# Editing a minibinder against a Sistotremastrum protein

The target was the Sistotremastrum protein annotated as "Tat pathway signal sequence".

Target sequence: MSSVYHRLLSDEKPSNSRDDLESDVGEVIAARSSSKKRALMRVAGFAAFGLSLLTNAYFLGVNSRSSAVTCSSRGQDPVWGVTEPLYSPAQSVVKYEHRVFDKLGVRTPYHTPYDDATDELWRNLYDMGIQKITKDQAALLPNWTEPIPGDEGHYVVSLNVFHQLHCLNYLRMALYPERYGPAEQFGPPLLEGDPTPFDHTDHCVNIIREGITCNADITPDVWQWDERRKMAFPHFDSVHDCRNWDAIVDWAKERKIEDRWDTSIHVGHDHHHHL

Starting binder sequence: MPAWDLFRELHRNGYFSRDSIREYLEENADYYFGESDSDDPQAGLFEGLSIEDAAERLDNMFMI

The predicted pose of the binder on its target:
Amino acid sequence: MSSVYHRLLSDEKPSNSRDDLESDVGEVIAARSSSKKRALMRVAGFAAFGLSLLTNAYFLGVNSRSSAVTCSSRGQDPVWGVTEPLYSPAQSVVKYEHRVFDKLGVRTPYHTPYDDATDELWRNLYDMGIQKITKDQAALLPNWTEPIPGDEGHYVVSLNVFHQLHCLNYLRMALYPERYGPAEQFGPPLLEGDPTPFDHTDHCVNIIREGITCNADITPDVWQWDERRKMAFPHFDSVHDCRNWDAIVDWAKERKIEDRWDTSIHVGHDHHHHL
Amino acid sequence: MPAWDLFRELHRNGYFSRDSIREYLEENADYYFGESDSDDPQAGLFEGLSIEDAAERLDNMFMI
């Protein structure tokens, strides 16, 4: 029953004759009231069903749009599935690119025999490996870091990839002591009470293991039939999803700390001088 | 660890770069690169190395 129809009938009260007319009007009003109640319940039922259909269509539409938005945002750093990504001051420069690795047996400038030019190429992989950042960036780090003595408002970091490359180069040199000498003479001493002697080679092996397993390159290398060898032969020249290395290097170069500092200096108000 | 002690001493004295460390080693080459029969743990420390390689290794100790 429409609101107009109900309003047209809402004031229907017979006010003419006495008991007979009121009795007849009362039965008619009661019958109309019962009929109006049944009609109202039918209209309410149709309205509730119609609202349910509209509500369902709305939520289906919203869910479809939500899925499309989620899919279209996948073009950035693949931290997909990480609920709370960690802050890095370099995070905004990271993009992914396709990179084809070298075929087995392709010689590069990074290969043996080692000479001064090769050593410079390897050093250049991490030469920018220590960066200064602003105080505001340092405040966002997952772990605190030291301010740089004499460079007010700047703090020291090193993106871990540069430490990994430093360690890889250390291990490369450790394989050729006839050129590079014994590696262990250049490591820091352990302090009294440390549980084990420092072993720089073991340290670097562990750093590489952690870096490789942390990033876990899932590019599938393949075996292909090689007619010359008469065997299925592995190929390592697959296309990889790699971070844009050059952009990360450029970020690091712009913030490179050219000169070190005396790390025995503690920036603070502590009046206790170290012995 | 005589090389570590030298690294820290160089930094305390303002030798903060590979080039400045190389210049220091050049100025003191007889001491660090010469044959030594001294009990001084830093004398002859880099015997058999080039000055360039010794400077590189000292500078790299900052990263560990």
């Amino acid at each position: 029953m429409s609101s107009v129809y109900h309003r047209l009938l809402s004031d229907e009260k017979p006010s003419n004759s006495r008991d007979d007319l009121e009795s007849d009007v009362g039965e008619v009003i009661a019958a109309r009231s019962s009929s109006k109640k049944r009609a109202l319940m039918r209209v309410a039922g149709f309205a509730a069903f119609g609202l349910s259909l509209l509500t369902n269509a709305y939520f289906l539409g919203v869910n479809s749009r939500s899925s499309a938005v989620t899919c279209s945002s996948r073009g950035q750093d693949p931290v997909w599935g990480v609920t709370e990504p960690l802050y890095s001051p370099a995070q905004s420069v990271v993009k992914y690119e396709h990179r084809v690795f070298d075929k087995l047996g392709v010689r590069t400038p990074y290969h043996t025999p080692y000479d001064d030019a090769t050593d410079e190429l390897w050093r250049n992989l991490y030469d920018m490996g220590i960066q200064k950042i602003t105080k505001d960036q340092a405040a966002l780090l997952p772990n605190w870091t030291e301010p740089i003595p004499g460079d007010e408002g700047h703090y020291v970091v090193s993106l871990n990839v540069f430490h990994q490359l430093h360690c890889l180069n250390y291990l490369r040199m450790a394989l050729y002591p006839e050129r590079y000498g014994p590696a262990e003479q250049f490591g820091p001493p352990l302090l009294e009470g440390d549980p084990t002697p420092f072993d720089h080679t073991d340290h670097c092996v562990n750093i590489i293991r952690e870096g490789i397993t942390c990033n876990a390159d899932i590019t599938p290398d393949v075996w292909q039939w090689d007619e010359r060898r008469k065997m299925a032969f592995p190929h390592f020249d697959s296309v990889h999803d790699c971070r844009n290395w050059d952009a990360i290097v450029d970020w690091a170069k712009e913030r490179k700390i050219e000169d070190r500092w005396d790390t025995s200096i503690h920036v603070g108000h502590d009046h206790h001088h170290h012995l | 660890m005589p090389a570590w002690d030298l690294f820290r001493e160089l930094h305390r004295n303002g030798y903060f770069s590979r080039d400045s460390i190389r210049e220091y080693l050049e100025e003191n080459a007889d001491y660090y690169f010469g044959e030594s029969d001294s009990d001084d743990p830093q004398a002859g420390l880099f015997e058999g190395l080039s000055i360039e390689d010794a400077a590189e290794r000292l500078d790299n100790m900052f990263m560990i």

All structures and outcomes described here were predicted by computation, and none was measured in an experiment.

## H11R + M61Y

With H11R + M61Y, the binder was predicted to bind less tightly than the starting sequence, which remained the working design. The edits put a positive charge in the binder's helix 1 and an aromatic ring in its helix 3. Neither sequence could be placed reliably on the target, so no contacts explained the decline.

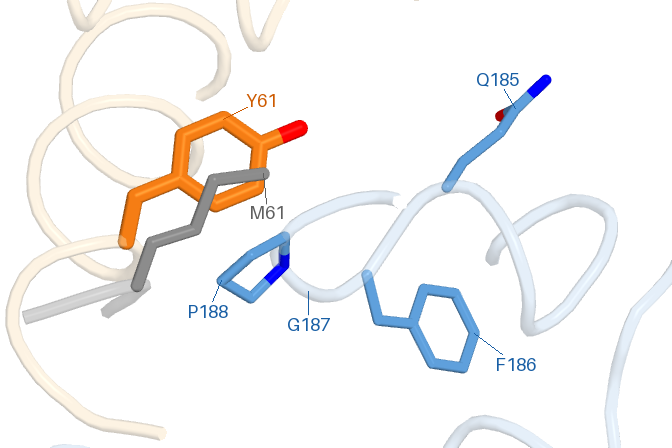
Binder edit M61Y, with the old side chain in gray, the new one in orange, and target Q185, F186, G187 and P188 in blue. Throughout, dashed lines are the polar contacts of just the one model drawn; some don't hold up in repeat predictions, and the text doesn't count them.

## F16R + N60D

Once F16R + N60D was made, the binder was expected to grip the target more tightly, and this candidate became the working design.

A well-defined complex now emerged. In a binder loop, R16 formed a salt bridge with target D262, lay along target R260 and W261, and shared a backbone hydrogen bond with R260. In helix 3, binder D60 paired with target R123, hydrogen-bonded to target Y126 and rested against target H166. Each new charge had met an opposite one, a plausible reason for the gain, although neither edit was tried alone.

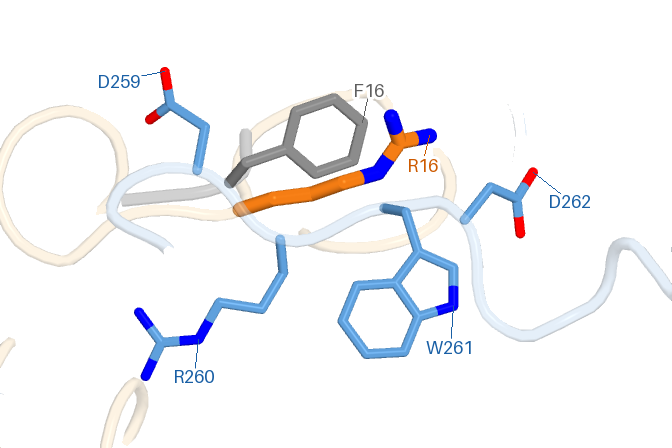
Binder edit F16R beside target D259, R260, W261 and D262.

## L45N + L49I

Bearing L45N + L49I, the binder bound with about the same predicted strength, and these loop edits were not kept.

Binder position 45 hydrogen-bonded to target Q185 through its backbone, which asparagine could do as well as leucine. Binder I49 kept the leucine's contact with target F186 but lost target Y180, and binder I64 parted from target P188. These losses apparently cost little.

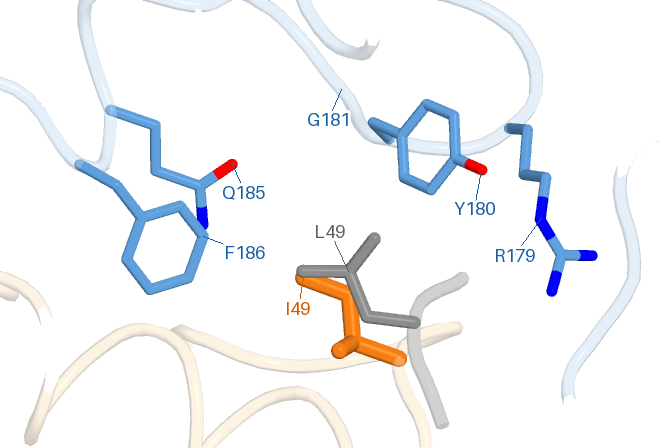
Binder edit L49I near target Y180, G181 and F186.

## E56N + R57W + D59Y

The prediction for E56N + R57W + D59Y was that binding was sharply down, and the working design stood.

Before these helix 3 edits, binder E56 had touched target R123, and binder D59 had formed a salt bridge with target R260. Binder R57 had lain against target M173 and F186 while hydrogen-bonding to the backbone of target Y180. Afterward, the binder had no reliable placement. Replacing two well-partnered charged residues with bulky rings was a likely cause.

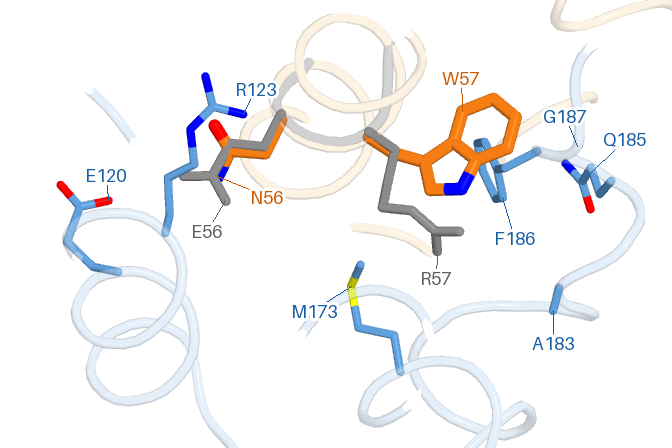
Binder edits R57W + E56N, overlaid on the earlier design's pose, near target E120, R123, M173 and F186.

## D53N + M63F

With D53N + M63F, the modelled binder appeared to bind more tightly, and both helix 3 edits were carried forward.

Binder D53 had sat close to the like charges of target D116 and D119. Asparagine, similar in size but neutral, removed that opposition and hydrogen-bonded to the backbone of target R179. Binder F63 kept the methionine's contacts with target Y126, I130 and H166, while exchanging target G129 and F162 for R123 and D127. The gain came even though binder R16 lost its salt bridge. Relief of repulsion may have helped, but its share could not be separated from that of the new ring.

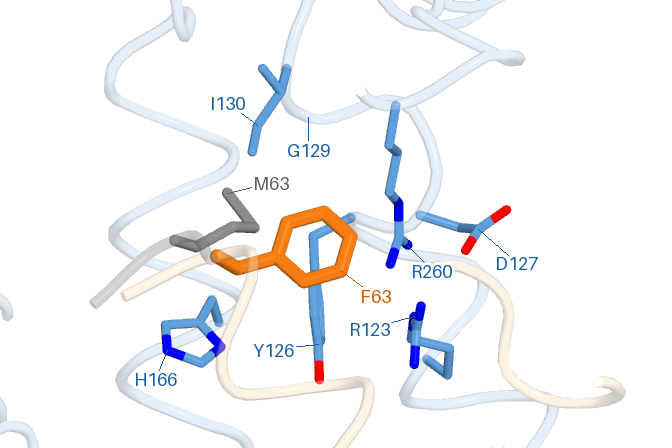
Binder edit M63F among target R123, Y126, D127, I130 and H166.

## F46S + D60G + F63A

Once F46S + D60G + F63A was made, the binder was expected to grip far more loosely than the working design, and the candidate was dropped.

All three side chains shrank. Binder loop position 46 traded packing against target F186 for a hydrogen bond to target Q185. Binder G60 lacked the aspartate's hydrogen bonds to target Y126 and H166, and binder A63 only grazed target I130 and H163. The interface was probably left underfilled, and glycine may also have destabilized helix 3.

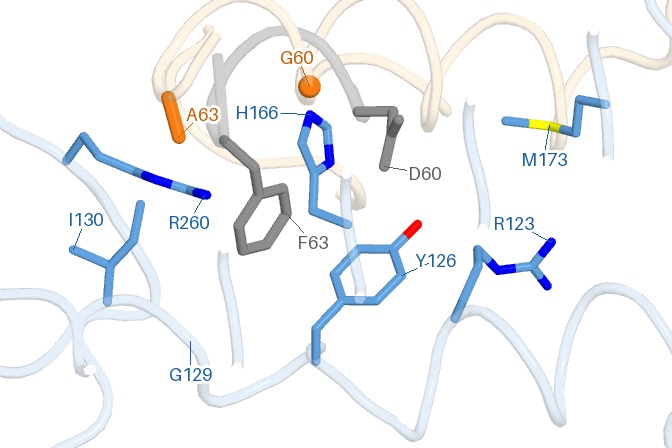
Binder edits F63A + D60G near target R123, Y126, I130 and H166.

## D59M + I64H

Bearing D59M + I64H, the binder was computed to bind much less strongly, so neither edit was retained.

Binder D59 had bridged two target arginines, R123 and R260, whereas uncharged methionine merely brushed R260. At the binder's C terminus, I64 had used its backbone to hydrogen-bond to target H166 and H200. Histidine there touched target P188 and bonded to H200, but no longer to H166. The missing salt bridges offered the simplest explanation, though the terminal edit could have contributed.

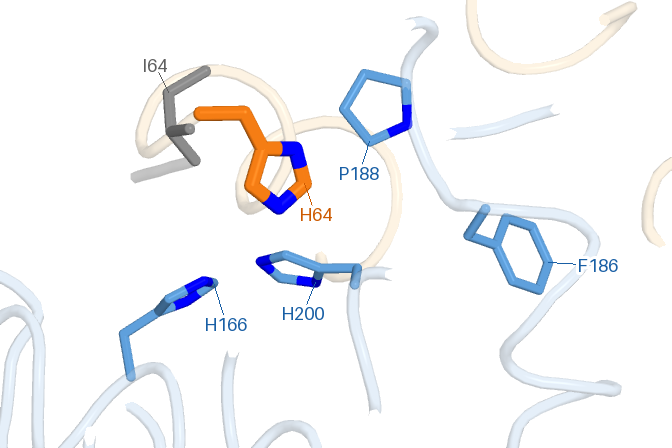
Binder edit I64H beside target H166, F186, P188 and H200.

## M1S + A3Y

For M1S + A3Y, predicted binding was essentially flat, and the working design stayed as it was.

At the binder's N terminus, serine gave up the methionine's contact with target P189 and hydrogen-bonded to the backbone of target Q185. In helix 1, binder Y3 reached target P182 and Q185 as well as F186, which alanine already touched. Covering more surface there brought no evident net benefit.

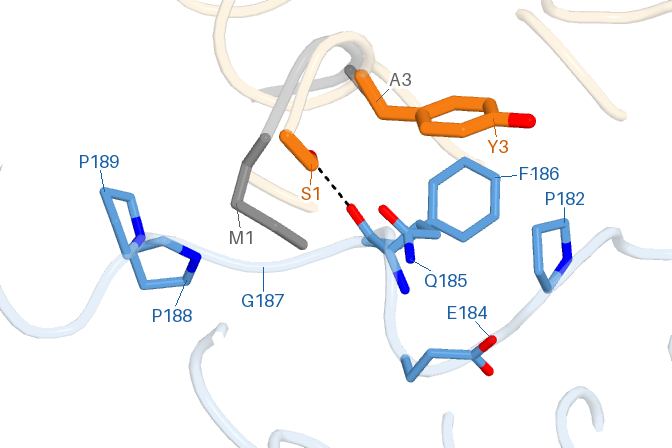
Binder edits M1S + A3Y along target P182, Q185, F186 and P189.

## L49F + F63V

With L49F + F63V, the binder was predicted to bind less tightly, and the candidate was set aside.

Binder F49 added target F186 to the leucine's contacts with target Y180 and G181. Binder V63, however, reached only target I130 and H166, losing R123, Y126 and D127. Valine is short, branched near the backbone and less comfortable in a helix, which may have outweighed the added packing in the loop.

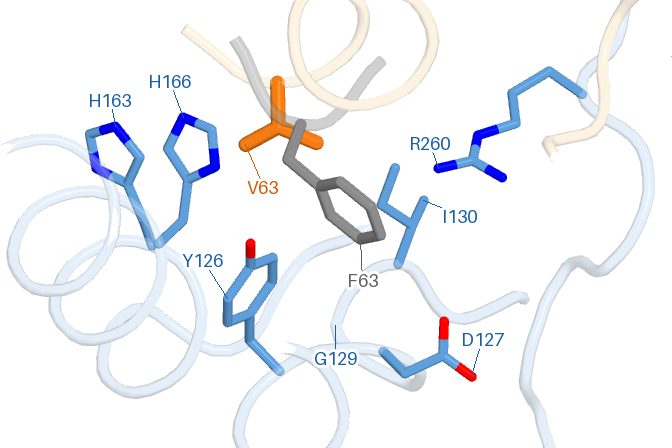
Binder edit F63V near target Y126, D127, I130 and H166.

## R12L + E56N

Once R12L + E56N was made, the binder was expected to take a tighter grip, and the candidate became the working design.

Both edited positions actually lost contact. In helix 1, binder R12 had leaned against target D262, which leucine scarcely reached, and binder N56 gave up the glutamate's salt bridge with target R123. Elsewhere, binder H11 gained hydrogen bonds to target T263, and binder R16 recovered its salt bridge with D262. The benefit may therefore have been indirect, arising as neighboring residues settled differently. E56N now also seemed unlikely to explain, by itself, the large loss seen when it accompanied R57W + D59Y.

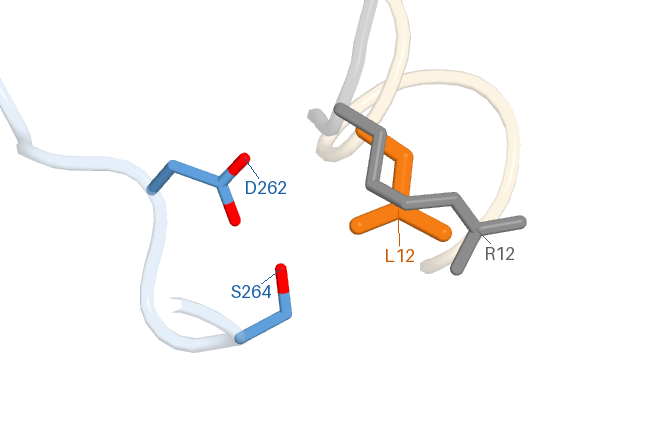
Binder edit R12L beside target D262 and S264.

## H11D + N53D + F63K

Bearing H11D + N53D + F63K, the binder bound far less strongly in the prediction, and the edits were discarded.

Binder D11 gained a salt bridge with target R260 but lost the histidine's hydrogen bonds to the backbone of target W261 and T263. Binder D53 returned a negative charge to the vicinity of target D119, and binder K63 kept only target I130 of the ring's partners. Renewed repulsion and a charge in a largely nonpolar site were both plausible costs.

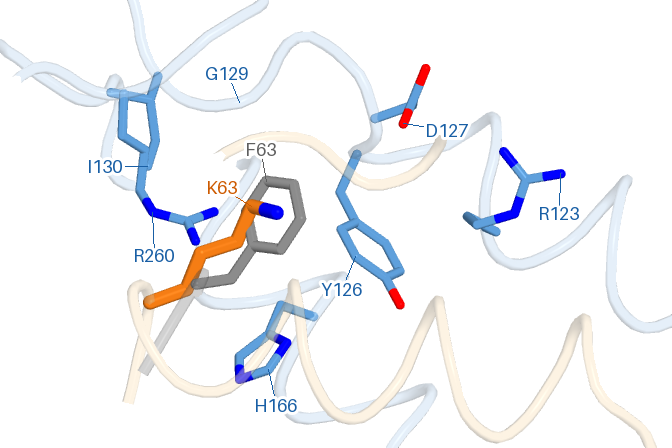
Binder edit F63K among target R123, Y126, I130 and H166.

## W4L + R16Q

The computed call for W4L + R16Q was that binding fell steeply, leaving the working design unchanged.

In helix 1, binder W4 had covered target P188 and P189, an example of the favorable packing of aromatic rings against proline. Leucine reached only P189. Binder Q16 stayed against target R260 and W261 but lost both contact and charge pairing with target D262. Either loss, or both, could have driven the decline.

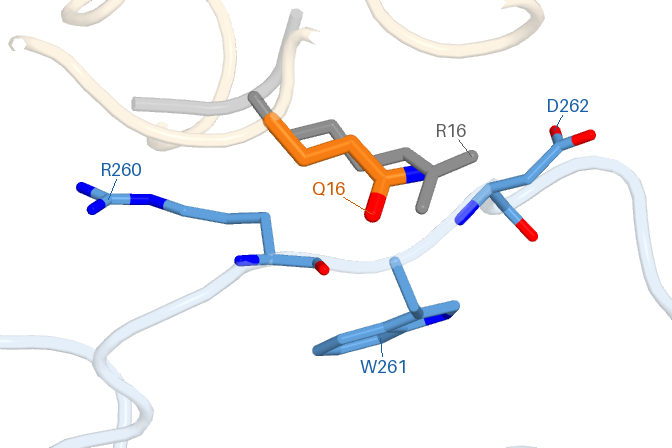
Binder edit R16Q beside target R260, W261 and D262.

## H11Q + F63W

With H11Q + F63W, the modelled binder appeared to bind less tightly, and the candidate was not adopted.

Binder Q11 lost the histidine's hydrogen bonds to target W261 and T263 and made only glancing contact with target R260. Binder W63 spread over a broad patch that included target F162 and H163. Nearby, however, binder D59 lost its salt bridge with target R123, and binder D60 its hydrogen bond to target H166. The larger ring may have nudged helix 3 away from these polar partners.

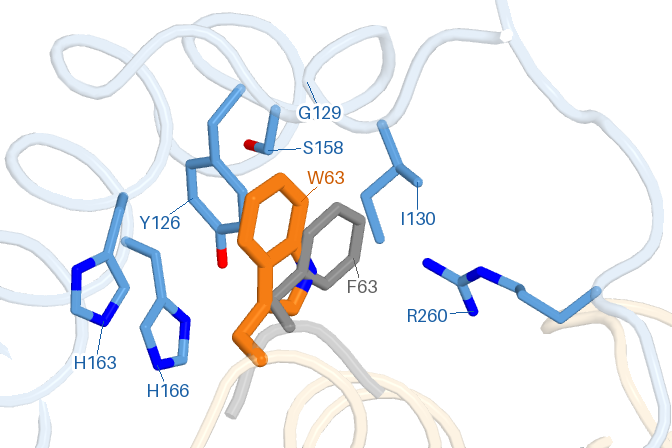
Binder edit F63W among target Y126, I130, H163 and H166.

## F62I + F63H

Once F62I + F63H was made, the binder was expected to hold the target much more loosely, so the working design was retained.

In helix 3, binder I62 kept target I130 and R260 but lost the phenylalanine's contact with target W261. Binder H63 still met target Y126, I130 and H166, though with a smaller, more polar ring. Binder D59 also came near the like charge of target D127. Poorer hydrophobic packing at the helix end probably contributed to the loss.

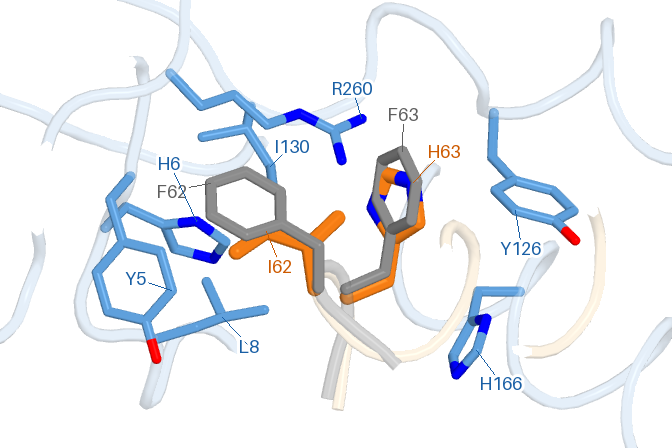
Binder edits F63H + F62I near target Y126, I130, H166 and R260.

## E52N + N53V + F63M

Bearing E52N + N53V + F63M, the binder was predicted to bind more strongly, and all three helix 3 edits were kept.

Binder E52 had hardly engaged target D116, another acid, whereas neutral N52 hydrogen-bonded to it. Binder V53 exchanged a hydrogen bond to the backbone of target R179 for packing against target Y180. The restored binder M63 again fitted among target Y126, G129, I130, F162 and H166. Removing a negative charge and adding nonpolar contact plausibly helped, but the combined edits did not establish whether methionine surpassed phenylalanine.

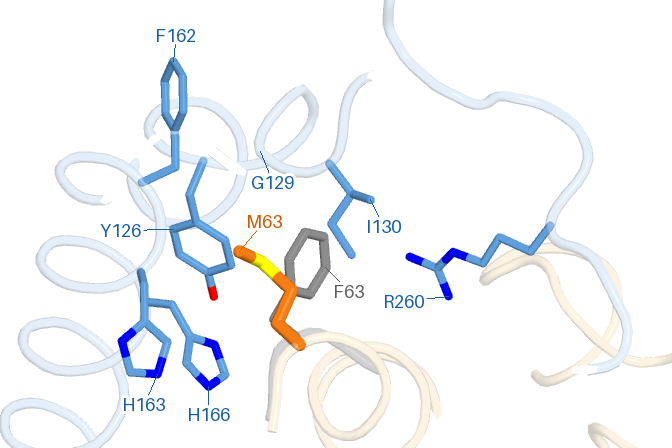
Binder edit F63M among target Y126, G129, I130, F162 and H166.

## The resulting design and what the target favored

This last candidate was the best overall, with predicted binding far better than that of the start. It differed from the starting sequence by R12L + F16R + E52N + D53V + E56N + N60D.

Final binder sequence: MPAWDLFRELHLNGYRSRDSIREYLEENADYYFGESDSDDPQAGLFEGLSINVAANRLDDMFMI

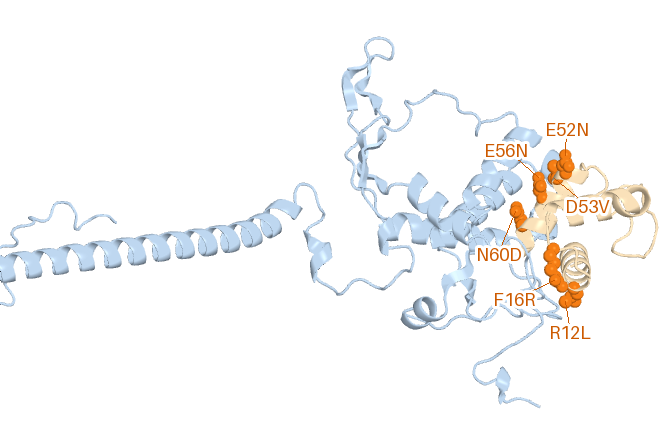
The whole final complex, with the target in pale blue, the binder in pale orange, and side chains that differ from the start as orange spheres.

Because every candidate combined edits, preferences at single positions remained inferences. In helix 3, the predictions favored aspartates at binder positions 59 and 60, facing target R123, R260 and Y126. They also favored keeping binder R57 against target M173, Y180 and F186, an aromatic ring at binder position 62, and methionine or phenylalanine at 63 beside target I130 and H166. Near target D116 and D119, neutral residues were preferred at binder positions 52 and 53.

Outside that helix, the predictions favored a large aromatic side chain at binder position 4 against target P188 and P189, histidine at 11 to hydrogen-bond with target W261 and T263, and arginine at 16 alongside target R260 through D262.

The changes to avoid in the binder, by the same predictions, were removing the acids at 59 and 60, returning an acid to 53, shrinking the aromatic residues at 4, 46 or 62, and making position 63 small, polar, charged or as bulky as tryptophan.